# Side-chain replacements in a minibinder against ESYT2

The target is the ESYT2 protein from Symbiodiniaceae.

Target sequence: MELEVTIVSAKGLRNADTGWFDGKSDPYCICRIAGLPSHTDRTRFQTRVVKDCLDPRWQETSTIRLASQMQYLEFEIWDQDVGSSEFLGKAVLNPRRVPLEKGYEGDLKLTGAKATGSLRVRVVVQKAGSHDVSVSEFCCCCRT

Starting minibinder sequence: NEEEKKFFKTLLEILEKESFEKALEYVKKESKKLPYAAKDGYAYLEFYSAFKQGKMSKEQLKKQKKIAKKAGDFDYAEMLEYLIKQ

Predicted starting complex, target first:
């Protein structure tokens, strides 16, 4: 299953630096497959960093290959700091809920520790993948 | 949703009392009326087959269930629990 994933924008992100300066977060977003222990350029991509911004607009697109319809897209937004990054929020998309012809475009509520705001994504199914189960290929009587 | 719950209950009954081939036919039959539940049904049958073939362990099913729960897919996480308990 191949998905064209666009990380469009985020809105209302937490300012991870609440100290003495009014400097804003430097957000970037990672799209990956939830729970996968290691990733390739086909299972993960990361946006550029937008400096000093709580409402970044990335408009970055890549193709993500899923091995199964049971996998989920996970989006994480981070604030880039020197030597480290701070978590700003997470969203998850179920690929089985993406319309095959129209695709999905919408705002996902950010969750996780101290997360605020929302993430806008666009997802289009490029290849539907293995949901075409053949009786001869997946006959459980012969193989289970 | 009540229709999706009935769909999965029927799918599980066919697997128990009939055959995998009949379960596939049922999912195909219902796919126009319940397209998203049918996608979940096909995905379940893939895990069922892989588990029965020894290509997937109970530990891997438990990990997938945890991923589904974290993703908010609670109905599918419950279906995986049924498979794990077999």
């Amino acid at each position: 299953m191949e998905l064209e994933v666009t990380i469009v924008s985020a809105k209302g992100l937490r300012n991870a630096d609440t100290g003495w300066f009014d400097g804003k977060s430097d957000p970037y977003c990672i799209c990956r497959i939830a729970g996968l222990p290691s990733h390739t350029d086909r299972t993960r991509f990361q946006t550029r960093v937008v400096k000093d911004c709580l409402d970044p607009r990335w408009q970055e697109t890549s193709t993500i290959r899923l091995a199964s319809q049971m996998q989920y897209l996970e989006f994480e937004i981070w604030d880039q700091d020197v030597g480290s990054s701070e978590f700003l929020g997470k969203a998850v998309l179920n690929p089985r809920r993406v319309p095959l012809e129209k695709g999905y475009e919408g705002d996902l509520k950010l969750t996780g520790a101290k997360a605020t705001g929302s993430l806008r994504v666009r997802v289009v199914v490029q290849k539907a993948g293995s949901h075409d189960v053949s009786v001869s290929e997946f006959c459980c009587c012969c193989r289970t | 949703n009540e229709e999706e719950k009935k769909f999965f209950k029927t799918l599980l009954e066919i697997l128990e009392k009939e055959s995998f081939e009949k379960a596939l036919e049922y999912v195909k039959k219902e796919s126009k009326k319940l397209p998203y539940a049918a996608k979940d049904g096909y995905a379940y049958l893939e895990f069922y087959s892989a588990f029965k073939q020894g290509k997937m362990s109970k530990e891997q099913l438990k990990k997938q269930k945890k991923i589904a729960k974290k993703a908010g897919d609670f109905d599918y996480a419950e279906m995986l629990e049924y498979l794990i308990k077999q």

All structures and changes in binding are computational predictions, and none is confirmed by measurement.

## Design 1

The starting binder, serving as parent, receives isoleucine in place of Ser49, leucine in place of Lys52 and tryptophan in place of Gln53, all on helix 3. Ser49 grazes target Phe138, and the other two graze target Thr144. Set against the parent, the variant is a weaker predicted binder. It cannot be placed reliably on the target, so contacts do not explain the loss.

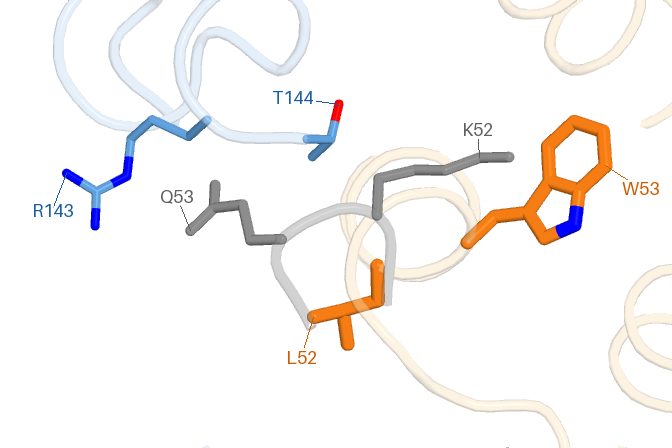
Tryptophan in place of Gln53 and leucine in place of Lys52, overlaid on the parent's pose, with old side chains gray, new ones orange and target Arg143 and Thr144 blue. Only one of the repeated predictions is pictured each time, with dashes for its possible hydrogen bonds; the text counts only contacts that most of the models share.

## Design 2

The binder takes glutamine in place of Asp40, and tryptophan in place of both Phe47 and Ala71. On helix 3, Asp40 forms salt bridges with target Arg96 and Arg97, and Phe47 rests on target Met70. Ala71, on helix 4, meets target Tyr72 and Val92. Together, the replacements are predicted to disfavor binding. No dependable pose emerges, perhaps because charge pairing is lost or the indole rings crowd the interface.

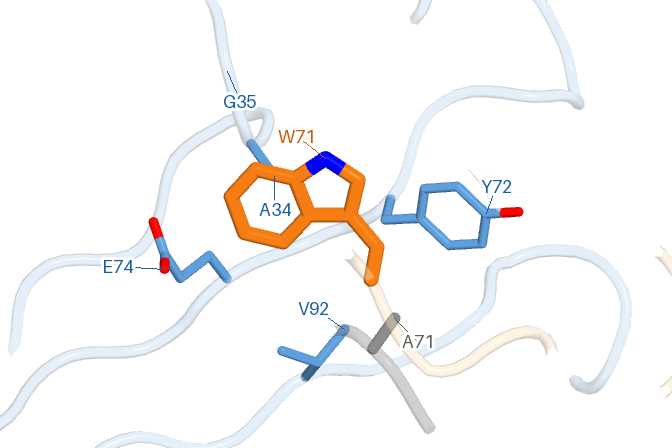
Tryptophan in place of Ala71, with target Ala34, Tyr72 and Val92.

## Design 3

This design has arginine in place of Lys52, which brushes target Thr144, and isoleucine in place of Ala71, which lies against target Tyr72 and Val92. Modelled with the target, it is seemingly a weaker binder than the parent. Its placement is uncertain, but position 71 may lack room for a branched side chain.

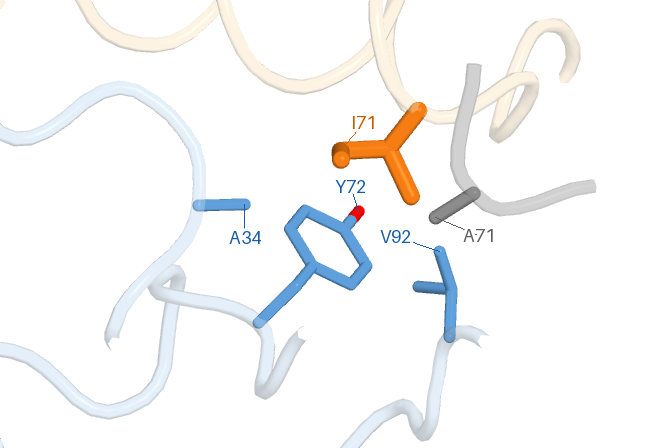
Isoleucine in place of Ala71, beside target Ala34, Tyr72 and Val92.

## Design 4

Helix 3 receives phenylalanine in place of Lys39, which leans on target Arg96, and leucine in place of Tyr48, which has no lasting target contact. The variant underperforms the parent in prediction. Its contacts are unresolved, though a rigid ring may fit beside the target arginine less easily than a flexible lysine.

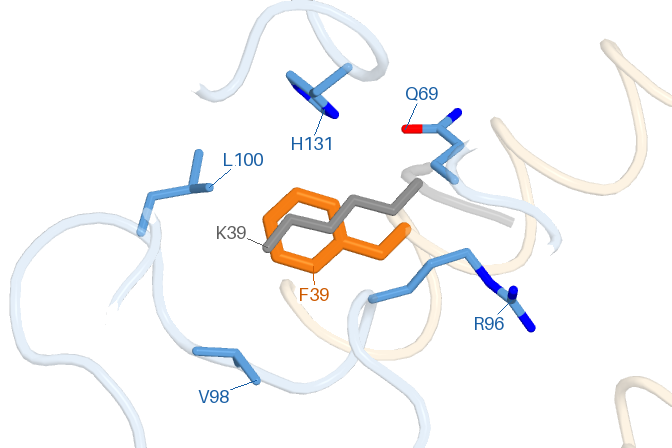
Phenylalanine in place of Lys39, with target Arg96, Val98 and Leu100.

## Design 5

The replacements are alanine in place of Asp40, serine in place of Glu46 and methionine in place of Asp73. Asp40 pairs with target Arg96 and Arg97, while Glu46 skims target Ser68, Ser130 and Val133. Asp73, in a loop, hydrogen-bonds to target Tyr72 and pairs with target Arg96. The modelled interface is plausibly less stable than the parent's. No clear pose results, and removing both aspartates probably leaves the target arginines short of partners.

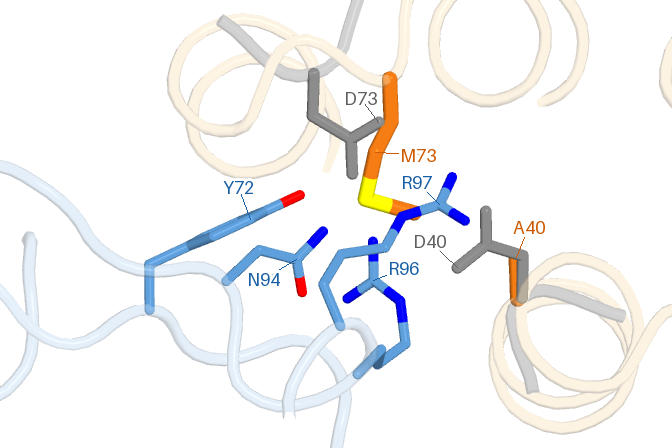
Methionine in place of Asp73 and alanine in place of Asp40, overlaid on the parent's pose near target Tyr72, Arg96 and Arg97.

## Design 6

Here the binder has glutamate in place of Lys52, marginally in contact with target Thr144, and alanine in place of Asp73, a partner of target Tyr72 and Arg96. Compared with the parent, it is expected to bind more weakly. Its orientation is undetermined, but alanine's inability to supply the aspartate's hydrogen bond or salt bridge may contribute.

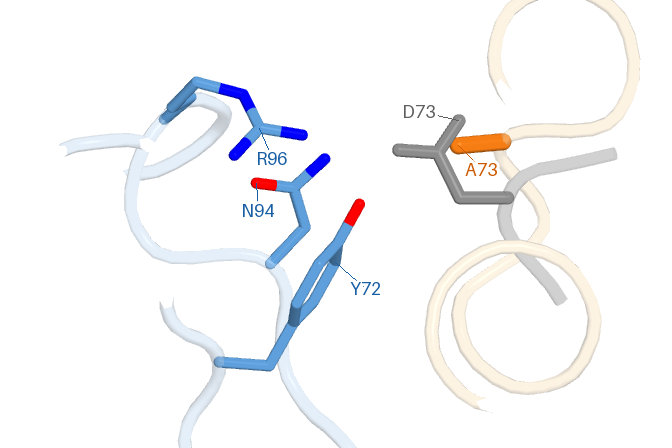
Alanine in place of Asp73, with target Tyr72, Asn94 and Arg96.

## Design 7

Helix 4 takes methionine in place of Gln64, glutamate in place of Ala68 and leucine in place of Ala71. Gln64 hydrogen-bonds to the backbone of target Met70, both alanines touch target Tyr72, and Ala71 also reaches target Val92. As a set, the replacements appear to disfavor predicted binding. The model settles on no convincing pose, possibly because larger side chains hold the helix away from the target tyrosine.

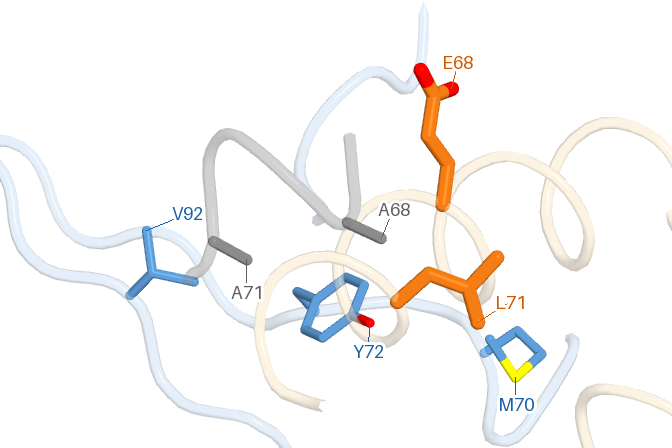
Glutamate in place of Ala68 and leucine in place of Ala71, overlaid on the parent's pose near target Met70, Tyr72 and Val92.

## Design 8

This design carries glutamate in place of Lys28, tyrosine in place of Asp40 and glutamine in place of Tyr42. Lys28 has no regular target partner, Asp40 bridges target Arg96 and Arg97, and Tyr42 grazes target His131 and Val133. In the modelled complex, it seemingly binds more weakly than the parent. New contacts cannot be assigned, and the lost negative charge at position 40 is again a possible cause.

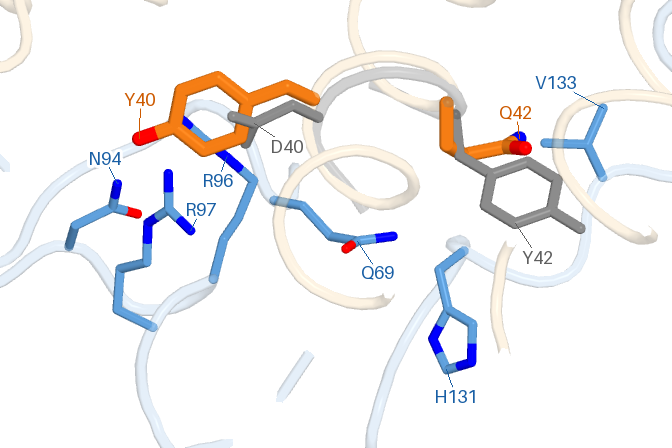
Tyrosine in place of Asp40 and glutamine in place of Tyr42, overlaid on the parent's pose near target Arg96, Arg97 and His131.

## Design 9

The binder receives tyrosine in place of Phe20 and isoleucine in place of Glu21 on helix 2, plus histidine in place of Asp73. The first two contact target Phe138 and Val135, respectively, and Asp73 engages target Tyr72 and Arg96. Assessed computationally, the variant falls behind the parent. It lacks a well-defined pose, and a mostly neutral histidine is probably a poor substitute for the carboxylate.

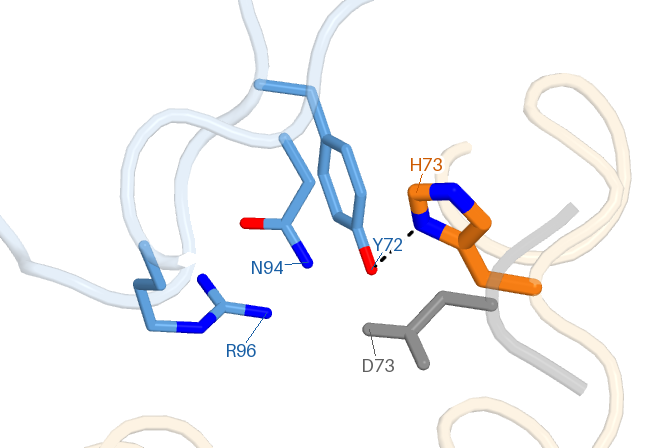
Histidine in place of Asp73, with target Tyr72, Asn94 and Arg96.

## Design 10

The replacements are valine in place of Lys39, tryptophan in place of Tyr42 and, on helix 5, leucine in place of Tyr76. Lys39 meets target Arg96, Tyr42 brushes target His131 and Val133, and Tyr76 rests on target Met70. The predicted interface is plausibly less stable than the parent's. Without a trustworthy pose, the cause remains open.

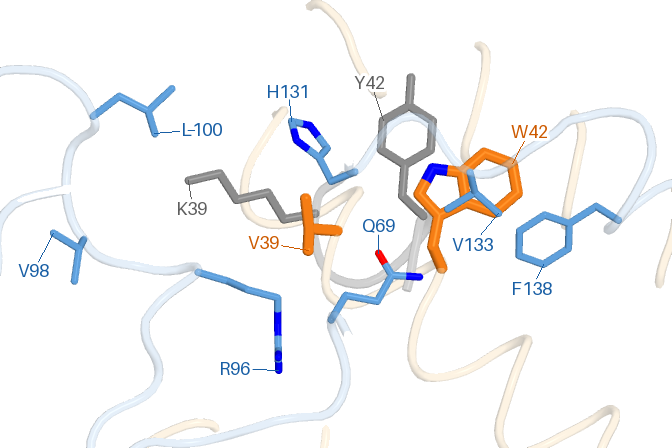
Valine in place of Lys39 and tryptophan in place of Tyr42, with target Arg96, His131 and Val133.

## Design 11

The binder takes phenylalanine in place of Tyr42, which skims target His131 and Val133, and glutamine in place of Lys70, a helix 4 residue without a steady target partner. Set against the parent, it is a far stronger predicted binder and becomes the new parent.

Phe42 lightly touches target Gln69 and His131, and Gln70 lies against target Val92. The pose shifts: helix 2 loses its target contacts, binder Asp40 and Asp73 reach target Asn94, and binder Ile67 meets target Ala34. Removing a positive charge near an arginine-bearing surface may help, as may shedding a hydroxyl that is costly to bury, but neither replacement is tested alone.

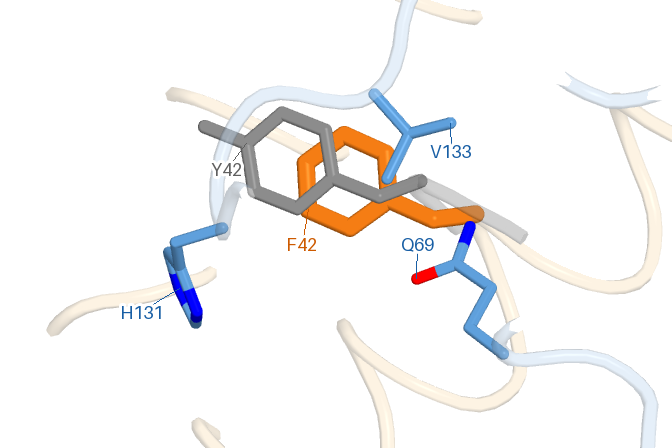
Phenylalanine in place of Tyr42, with target Gln69, His131 and Val133.

## Design 12

This design has glutamate in place of Asp40, which engages target Asn94, Arg96 and Arg97, and leucine in place of Gln53, now without a lasting target contact. Taken as a pair, the replacements are predicted to disfavor binding. Glu40 keeps target Asn94 and Arg96 but loses the salt bridge to Arg97. In a shifted pose, Leu53 meets target Glu137, Phe138 and Cys141, and helix 2 regains contact. The added packing apparently fails to offset a poorer fit of the longer acid.

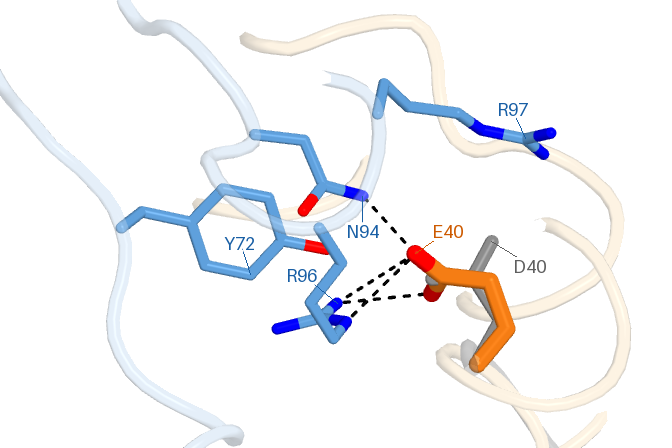
Glutamate in place of Asp40, with target Asn94, Arg96 and Arg97.

## Design 13

Helix 3 receives alanine in place of Lys39, which leans on target Arg96, and glutamate in place of Asp40, the partner of target Asn94, Arg96 and Arg97. Modelled with the target, the variant is seemingly a far weaker binder than the parent. The pose moves, and Ala39 still touches target Arg96, but Glu40 again misses target Arg97. That loss may contribute, though the contacts do not explain the size of the drop.

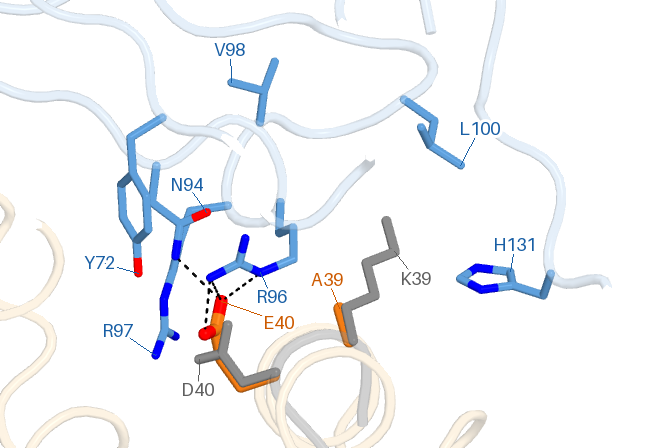
Glutamate in place of Asp40 and alanine in place of Lys39, with target Asn94, Arg96 and Arg97.

## Design 14

The binder carries proline in place of Tyr36, which lies against target Arg97, and phenylalanine in place of Ala50, which has no consistent target contact. In prediction, it greatly underperforms the parent. Pro36 still touches target Arg97, Phe50 reaches target Met70, and the binder shifts onto target Leu36. Proline may disturb helix 3 and offers arginine no aromatic face, while the new phenyl ring may force the shift.

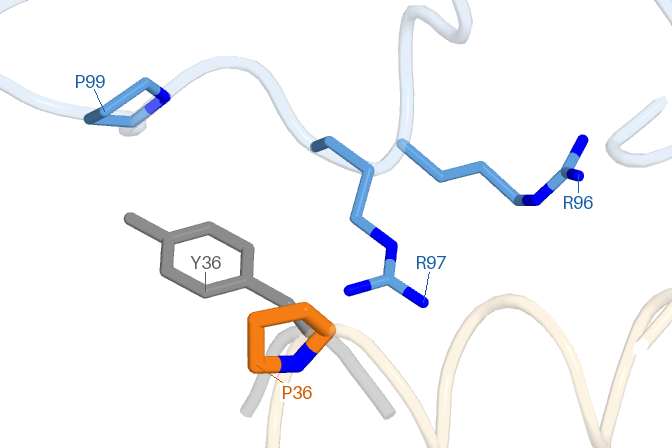
Proline in place of Tyr36, with target Arg96, Arg97 and Pro99.

## Design 15

The replacements are glutamate in place of Asp40, leucine in place of Gln53 and histidine in place of Asp75 on helix 5. Only Asp40 steadily engages the target, at Asn94, Arg96 and Arg97. The computed interface is plausibly less stable than the parent's. His75 finds no target partner, Leu53 meets target Glu137 and Phe138, and Glu40 once more lacks the bridge to target Arg97. The repetition suggests that length matters at position 40 as well as charge.

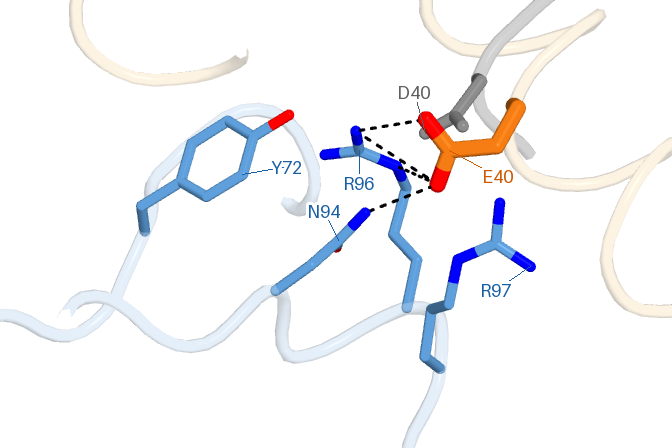
Glutamate in place of Asp40, beside target Tyr72, Asn94, Arg96 and Arg97.

## Design 16

Leucine stands in place of both Ala50, which lacks a steady target contact, and Tyr76, which now rests on target Tyr72. Relative to the parent, the variant is a weaker predicted binder. Leu50 reaches target Met70, but Leu76 only grazes target Tyr72 and Arg96, and the altered pose parts binder Asp73 from target Asn94. Either lost aromatic packing or added bulk at position 50 could be responsible.

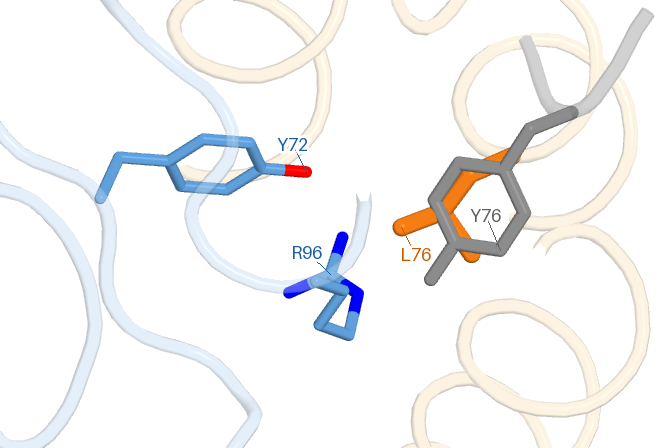
Leucine in place of Tyr76, with target Tyr72 and Arg96.

## Design 17

The binder takes alanine in place of both Lys39 and Ser49, and tyrosine in place of Gln64. Lys39 touches target Arg96, Ser49 has no regular target partner, and Gln64 contacts target Tyr72 and hydrogen-bonds to the backbone of target Met70. Together, the replacements are predicted to favor binding strongly, and this design becomes the parent.

Ala39 retains target Arg96, Ala49 meets target Phe138, and Tyr64 trades the hydrogen bond for packing against target Met70. As the pose adjusts, binder Glu46 hydrogen-bonds to target Ser68, and binder Ala43 and Gln53 reach target Gln69 and Phe138, respectively. The alanines may stabilize helix 3 and let it sit closer, while an aromatic ring suits methionine. No single replacement can be credited, and Ala39 also occurs in the much poorer design 13.

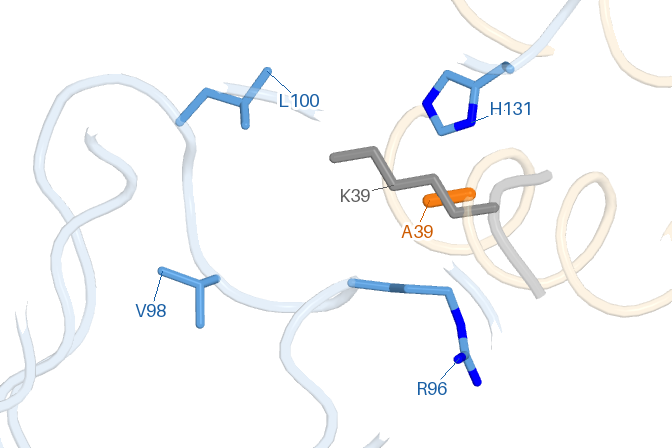
Alanine in place of Lys39, with target Arg96, Val98, Leu100 and His131.

## Design 18

This design has phenylalanine in place of Lys28, arginine in place of Tyr36 and leucine in place of Phe42. Lys28 makes no lasting target contact, Tyr36 covers target Arg97 and Pro99, and Phe42 rests on target His131. In the modelled complex, it is seemingly a far weaker binder than the parent.

Phe28 remains unengaged, Leu42 meets target Gln69, and Arg36 sits close to target Arg97. Although binder Asp73 now pairs with that target arginine, binder Glu4 no longer does, and hydrogen bonds to target Asn94 and Gln69 disappear. Repulsion between the positive charges is a likely contributor.

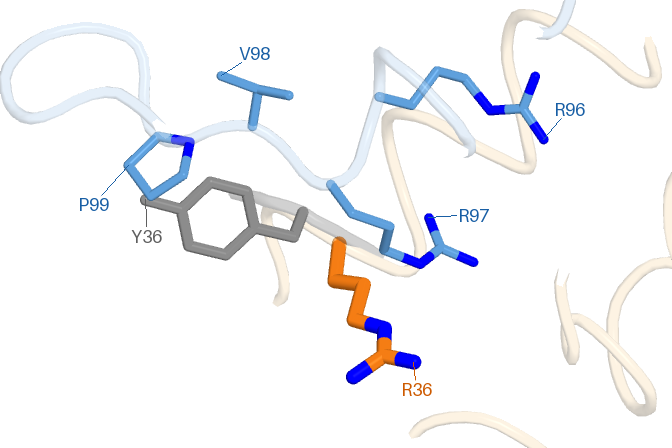
Arginine in place of Tyr36, with target Arg96, Arg97 and Pro99.

## What the predictions favor

The best overall is design 17, predicted to bind far more strongly than the starting binder. It carries forward Phe42 and Gln70 and adds Ala39, Ala49 and Tyr64.

Final sequence: NEEEKKFFKTLLEILEKESFEKALEYVKKESKKLPYAAADGFAYLEFYAAFKQGKMSKEQLKKYKKIAKQAGDFDYAEMLEYLIKQ

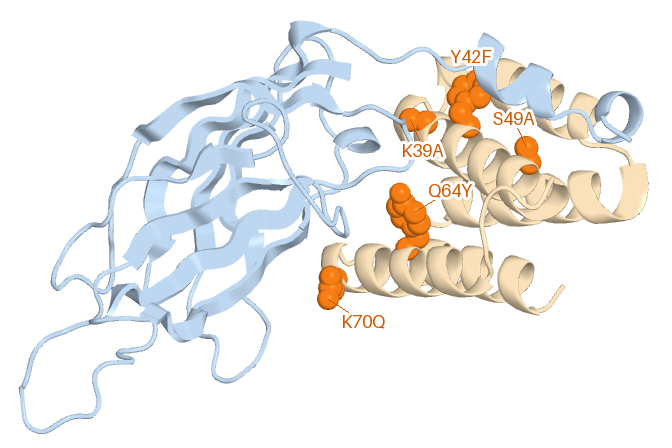
The final complex, with the target pale blue, the binder pale orange and side chains that differ from the start as orange spheres.

The predictions favor acidic side chains around target Asn94, Arg96 and Arg97. Binder Asp40 engages all three, supported by Glu4 at target Arg97 and Asp73 at target Asn94. Elsewhere, binder Glu46 hydrogen-bonds to target Ser68 and Gln69.

Packing combines aromatic rings with small residues. Binder Tyr36 covers target Arg97 and Pro99, Phe42 meets target His131, and Phe47 and Tyr64 join Met56 around target Met70. Binder alanines 39, 43, 49 and 71 sit directly against the target, while Ile67 contacts target Ala34 and Tyr72, and the neutral Gln70 contacts target Val92.

Because every design combines replacements, the cautions are inferences. The predictions argue against lengthening or neutralizing binder Asp40, removing the acid at 73, enlarging 50 or 71, and placing leucine at 76 or proline or arginine at 36. Extra hydrophobic contact does not appear to compensate for disrupted charge pairing with the target's arginines.